The starting design is a nanobody that sits against a largely helical face of its target, a DUF982 domain-containing protein from Mesorhizobium.

Target: MRSFSSPVYVRTDRLGLCYGVDHVQKAAEQLRKWSKRGPRWHKAMILCQSALEGDPIDPQIIRKAFQAAAKEADMLFPSD

Starting design: QVQLQESGGGLVQAGGSLRLSCAGSGRNFEEFIFAWFRQAPGKEREFVSSILWSIGVAVYRDSVKGRFTIARDNAANAVYLQMNSLKPEDTAVYYCAAIDANTFRRYWGQGTQVTVSS

Modelled complex:
Amino acid sequence: MRSFSSPVYVRTDRLGLCYGVDHVQKAAEQLRKWSKRGPRWHKAMILCQSALEGDPIDPQIIRKAFQAAAKEADMLFPSD
Amino acid sequence: QVQLQESGGGLVQAGGSLRLSCAGSGRNFEEFIFAWFRQAPGKEREFVSSILWSIGVAVYRDSVKGRFTIARDNAANAVYLQMNSLKPEDTAVYYCAAIDANTFRRYWGQGTQVTVSS
Repeated sequence: MRSFSSPVYVRTDRLGLCYGVDHVQKAAEQLRKWSKRGPRWHKAMILCQSALEGDPIDPQIIRKAFQAAAKEADMLFPSD
Repeated sequence: QVQLQESGGGLVQAGGSLRLSCAGSGRNFEEFIFAWFRQAPGKEREFVSSILWSIGVAVYRDSVKGRFTIARDNAANAVYLQMNSLKPEDTAVYYCAAIDANTFRRYWGQGTQVTVSS
């Protein structure tokens, strides 16, 4: 299992509700749904795909890239 | 159905250059990522470079930045990997991959051998 050290919380279609993304498979699934696909989305997507193909990628590197993609897409949910 | 054909591999001395090509067919690639992976004998396959077809943005493995360049050719439906300043550690079979960003379906070419002699 490729788990993040802590979840990345992303927006849902309900105001005030969020969804916690805590591993690589969930991150890849979220990235697929987003329509804003810039450079941060590209990096996050390819890291997820590489990890799912068996590349030994540190999940915390993927978490950081996913968080940047969420911010780029205006999907990052404010936490803490 | 997506089909990928790599070409351009071969034997080259350290410091030399090669250009790999990956020709795609079977559909429109507008919402695809094209990527190069490589695998040396006895090692796991590793990411080399990728390009987001729609906007032409590239990502590179750190060890190849500044030496390798990925580019697309929309008219030829192809992606190229220009490999400069080749080192013996670049020796591997290079695989082209096409990734449908909407379905996550991945398509692989058959691979092309790159051998860099010292």

Numbering runs sequentially along each chain, without any antibody scheme. The binder's CDR2 surrounds target His42, CDR3 stretches from target Arg37 to Glu53, and CDR1 and the framework add contacts along the helices. All structures and outcomes here are computed, and none has been measured. Each mutant is compared with the baseline, the best design so far.

In CDR3, Arg106 hydrogen-bonds to target Gln49 and forms a salt bridge with Glu53. Is arginine 106 to tryptophan bad news for predicted binding?

Result: No, neither good nor bad, so the baseline stays. The ring rests against both target residues, perhaps making up for the lost polar bonds.

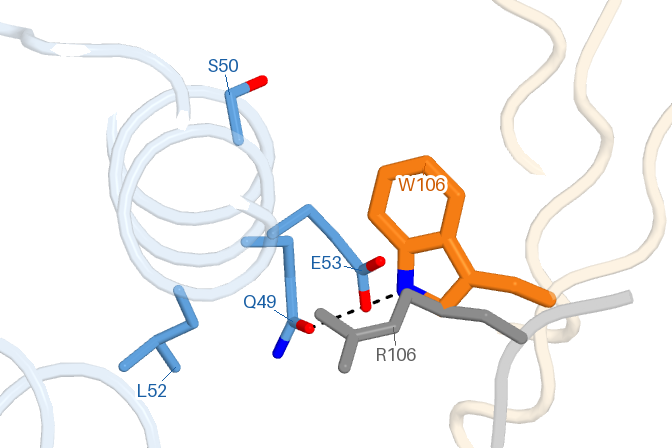
Arginine 106 to tryptophan near Gln49 and Glu53, with the old side chain gray, the new one orange and target residues blue. Here and below, any dashes link polar atoms that lie close in one sampled model; some don't hold up in repeat predictions, and the text doesn't count them.

In CDR2, Ile51 only grazes target His42. Does isoleucine 51 to proline enhance predicted binding?

Result: No, it reduces it greatly. The mutant cannot be placed reliably on the target. Proline may distort the strand that positions its neighbors.

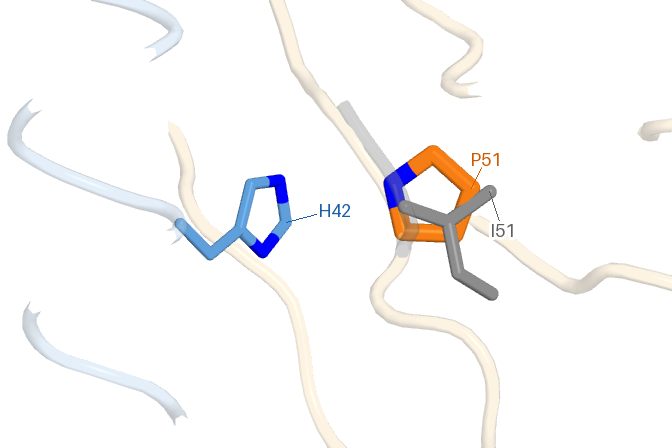
Isoleucine 51 to proline near target His42, overlaid on the baseline pose.

Val57, in CDR2, leans on target Pro39 and makes a backbone hydrogen bond to His42. Valine 57 to serine: keep, cut, or indifferent?

Result: Keep; predicted binding improves greatly, and Ser57 enters the baseline. It retains both contacts and adds a hydrogen bond to His42, the likely source of the gain.

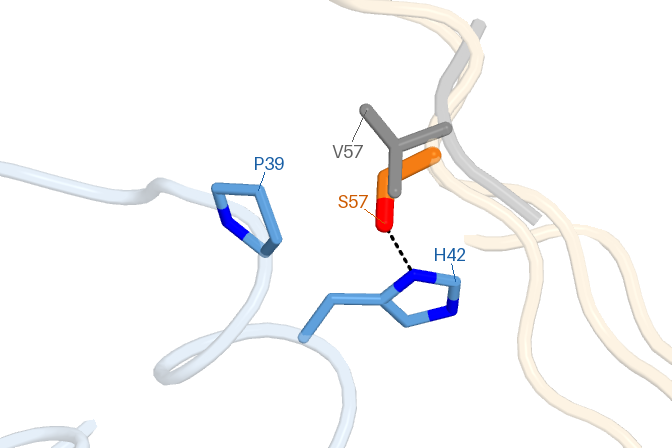
Valine 57 to serine beside target Pro39 and His42.

Ser57 now touches target Pro39 and bonds to His42. Is serine 57 to asparagine bad news for predicted binding?

Result: No, it makes little difference, and serine stays. Asparagine makes the same contacts, suggesting that either small polar side chain can partner the histidine.

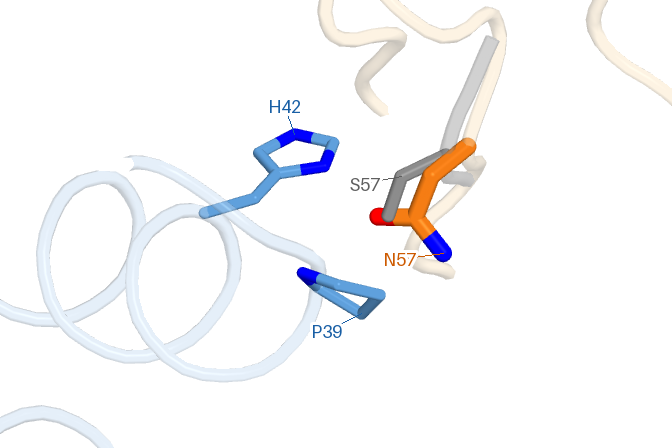
Serine 57 to asparagine beside target Pro39 and His42.

Asn102, in CDR3, hydrogen-bonds to target Arg37. Does asparagine 102 to histidine enhance predicted binding?

Result: No, it is essentially unaltered. His102 makes a backbone hydrogen bond to target Arg32, while binder Ala101 picks up one to Arg37, probably an even trade.

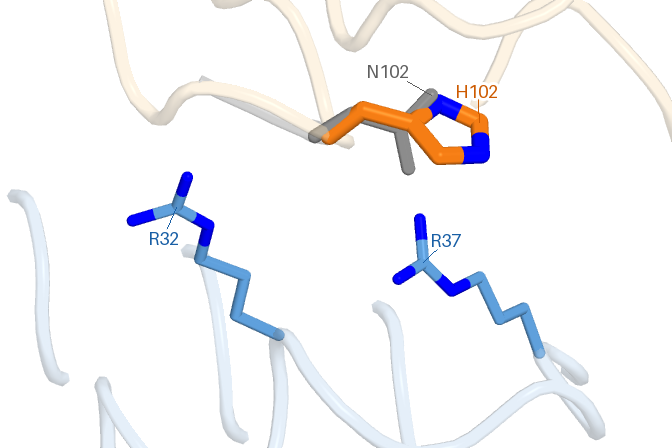
Asparagine 102 to histidine near target Arg32 and Arg37.

Val59, in CDR2, nestles against target His42, Lys43 and Ile46. What is the call on valine 59 to alanine: keep, cut, or indifferent?

Result: Cut; predicted binding worsens sharply. Alanine only brushes His42 and seems too short to fill this part of the interface.

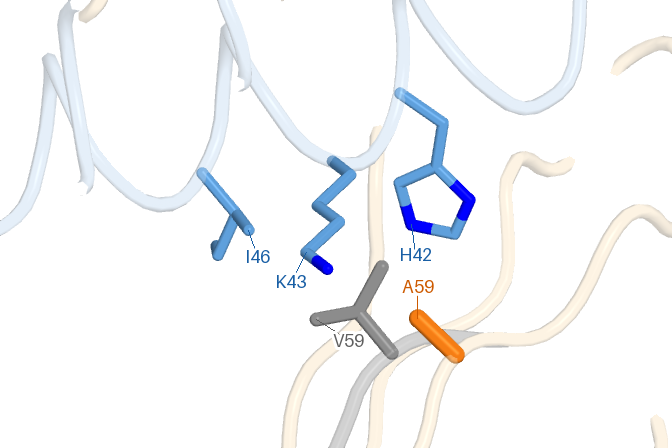
Valine 59 to alanine near target His42, Lys43 and Ile46.

Leu52, in CDR2, lies against target Trp41 and His42. Is leucine 52 to valine bad news for predicted binding?

Result: Yes, very bad news, and no dependable complex emerges. Valine is also hydrophobic, but probably lacks the reach to cover those rings.

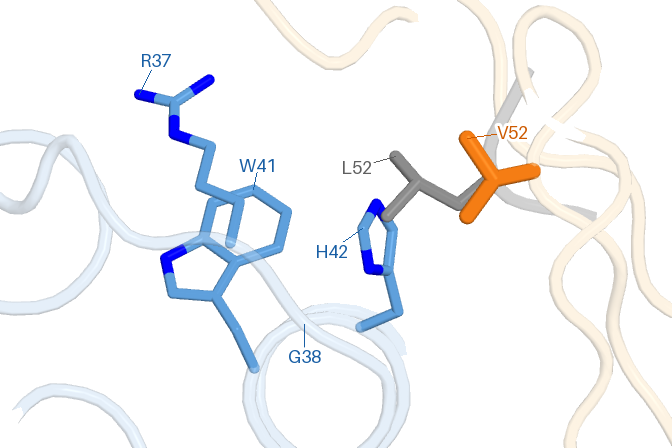
Leucine 52 to valine near target Trp41 and His42.

Glu31, in CDR1, makes only glancing contact with target Arg37. Does glutamate 31 to tryptophan enhance predicted binding?

Result: No, it stays about level. The ring settles against Arg37, but extra contact with this loop residue apparently adds little from here.

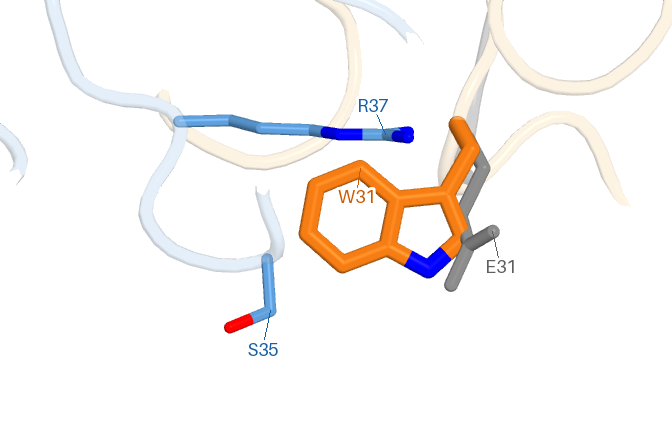
Glutamate 31 to tryptophan near target Ser35 and Arg37.

Binder Arg106 still bonds to target Gln49 and pairs with Glu53. Arginine 106 to proline: keep, cut, or indifferent?

Result: Cut; predicted binding is far worse, and the placement becomes uncertain. Proline likely cannot span these residues as arginine and tryptophan do, and it may bend CDR3.

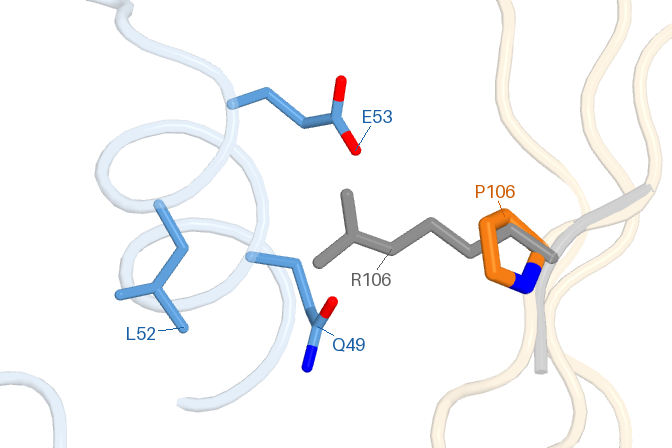
Arginine 106 to proline near target Gln49 and Glu53, overlaid on the baseline pose.

Binder Leu52 covers target Trp41 and His42. Is leucine 52 to phenylalanine bad news for predicted binding?

Result: No, neither good nor bad, so leucine remains. Phenylalanine holds both contacts and also reaches target Arg37. The site seems to accept more hydrophobic bulk without rewarding it.

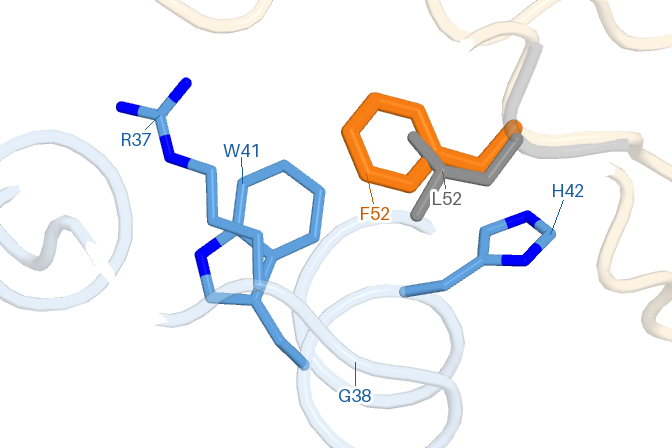
Leucine 52 to phenylalanine near target Arg37, Trp41 and His42.

Binder Ile51 has just its faint contact with target His42. Does isoleucine 51 to glutamine enhance predicted binding?

Result: No, it reduces it substantially. Glutamine touches His42 just as lightly, but binder Leu52 loses target Trp41, Ser57 loses Pro39, and Ile33 loses Met45. Binder Glu46 also nears the like-charged target Asp55. Taken with the proline mutant, this suggests that isoleucine supports the shape of CDR2.

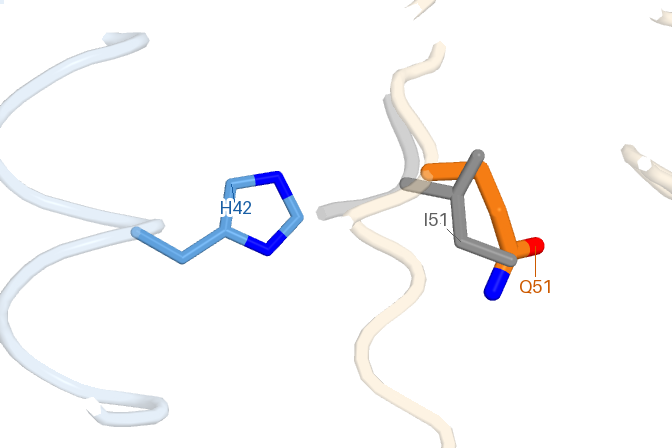
Isoleucine 51 to glutamine near target His42.

In the baseline carrying Ser57, Arg106 has its hydrogen bond to target Gln49 and salt bridge to Glu53. Arginine 106 to tryptophan in this setting: keep, cut, or indifferent?

Result: Keep; predicted binding improves, and Trp106 joins the baseline. The ring lies across Gln49 and Glu53, so the salt bridge appears dispensable. Binder Ala101 gives up target Trp41 and gains a backbone hydrogen bond to Arg37. The same changes accompanied the neutral outcome with Val57, so the contacts do not explain the difference.

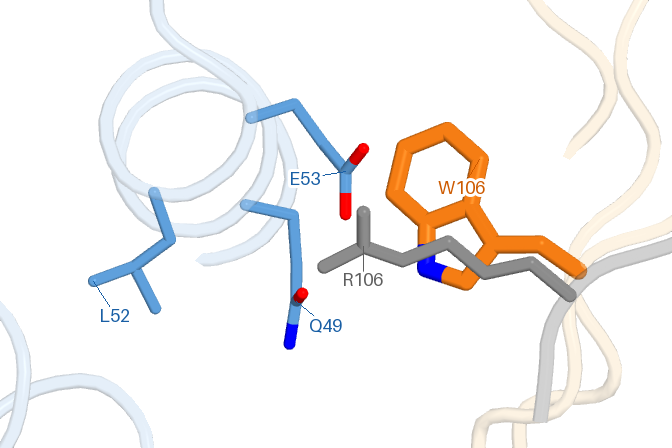
Arginine 106 to tryptophan beside target Gln49 and Glu53.

Binder Ser50, in CDR2, hydrogen-bonds to target His42 and touches Ile46. Is serine 50 to phenylalanine bad news for predicted binding?

Result: Yes, severely so, with no trustworthy fit to the target. The ring cannot make serine's hydrogen bond and probably crowds a tight space.

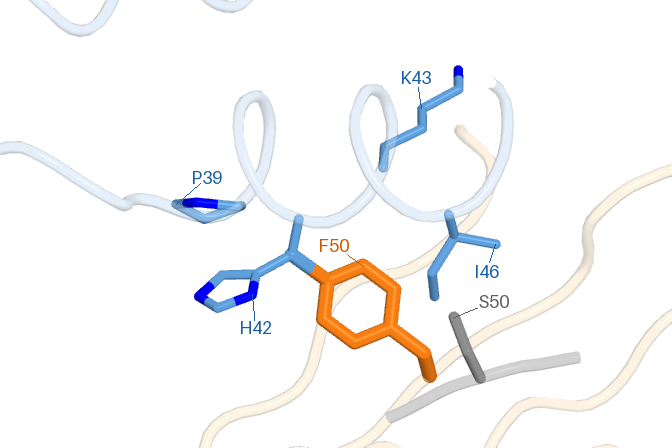
Serine 50 to phenylalanine near target His42 and Ile46.

Ala101, in CDR3, meets target Arg37 through a backbone hydrogen bond. Does alanine 101 to tyrosine enhance predicted binding?

Result: Yes, it enhances it, and Tyr101 is carried forward. The backbone bond goes, but the ring contacts target Arg37, Trp41 and Met45, likely filling space that alanine leaves open. Other contacts shift too, and new salt bridges from binder Glu31 to target Arg37 and binder Arg45 to target Asp55 may contribute.

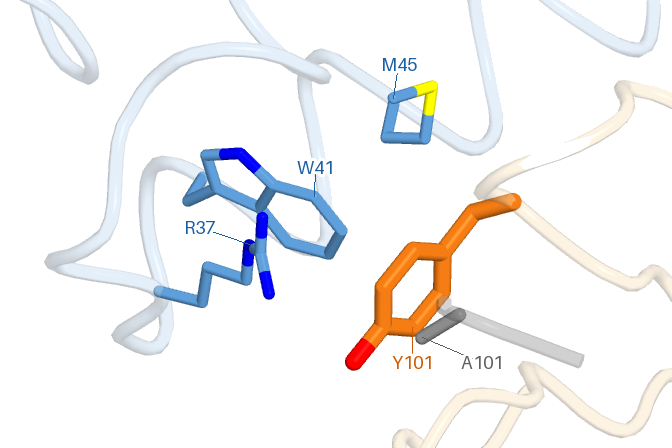
Alanine 101 to tyrosine near target Arg37, Trp41 and Met45.

Binder Val59 now rests on target His42 and Lys43. What is the call on valine 59 to histidine: keep, cut, or indifferent?

Result: Cut; predicted binding falls steeply, and the model offers no convincing arrangement. With alanine also faring poorly, the site seems to need a hydrophobic group of about valine's size.

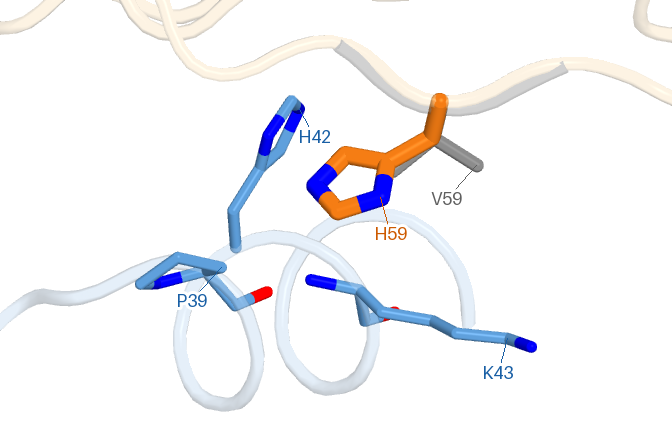
Valine 59 to histidine near target His42 and Lys43, overlaid on the baseline pose.

Binder Ser57 presses against target His42 and bonds to it through backbone and side chain. Is serine 57 to glycine bad news for predicted binding?

Result: Yes, the loss is large. Glycine scarcely reaches His42, and binder Ile55 slips off target Gly38. Removing the hydroxyl and loosening the backbone may both matter.

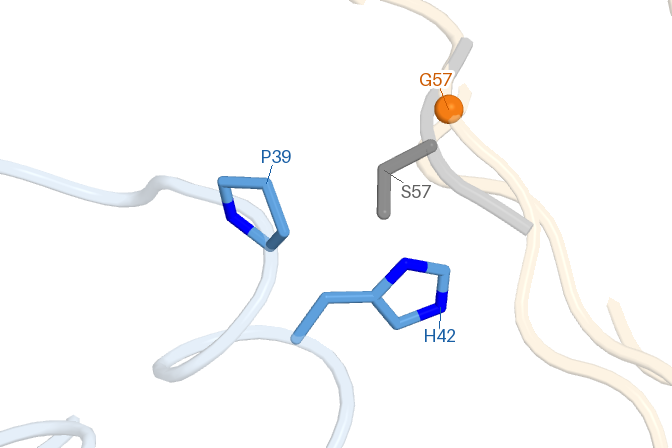
Serine 57 to glycine near target Pro39 and His42.

Binder Leu52 still sits on target Trp41 and His42. Does leucine 52 to serine enhance predicted binding?

Result: No, it reduces it drastically, leaving the binder's position unresolved. Serine and valine both do badly where phenylalanine holds level, which points to a need for a large hydrophobic side chain.

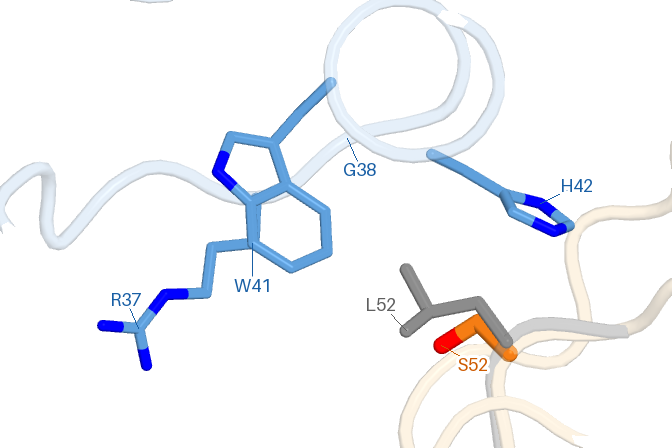
Leucine 52 to serine near target Trp41 and His42.

The best design overall combines valine 57 to serine, arginine 106 to tryptophan and alanine 101 to tyrosine. Its modelled interface is confident, and its predicted binding is far better than the starting design's.

Final design: QVQLQESGGGLVQAGGSLRLSCAGSGRNFEEFIFAWFRQAPGKEREFVSSILWSIGSAVYRDSVKGRFTIARDNAANAVYLQMNSLKPEDTAVYYCAAIDYNTFRWYWGQGTQVTVSS

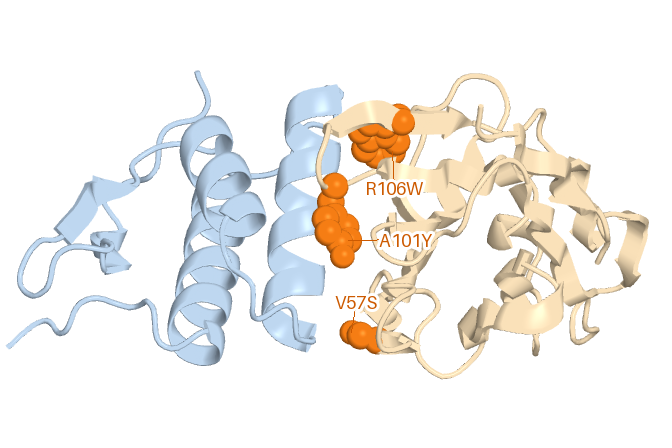
The final complex, with the target pale blue, the binder pale orange and the side chains that differ from the start as orange spheres.

The predictions favor a binder that fits closely around target His42. That means a small hydrogen-bonding serine at binder position 50, serine or asparagine at 57, leucine or phenylalanine at 52 to cover Trp41 as well, and valine at 59 against Lys43. Binder Ile51 is best retained despite its slight contact.

In CDR3, they favor aromatic rings: tyrosine at 101 against target Arg37, Trp41 and Met45, and, with Ser57 present, tryptophan at 106 across Gln49 and Glu53. Binder positions 31 and 102 tolerate the swaps tried without gaining from them. The predictions argue against proline at 51 or 106, glutamine at 51, a bulky ring at 50, shorter side chains at 52, glycine at 57, and alanine or histidine at 59.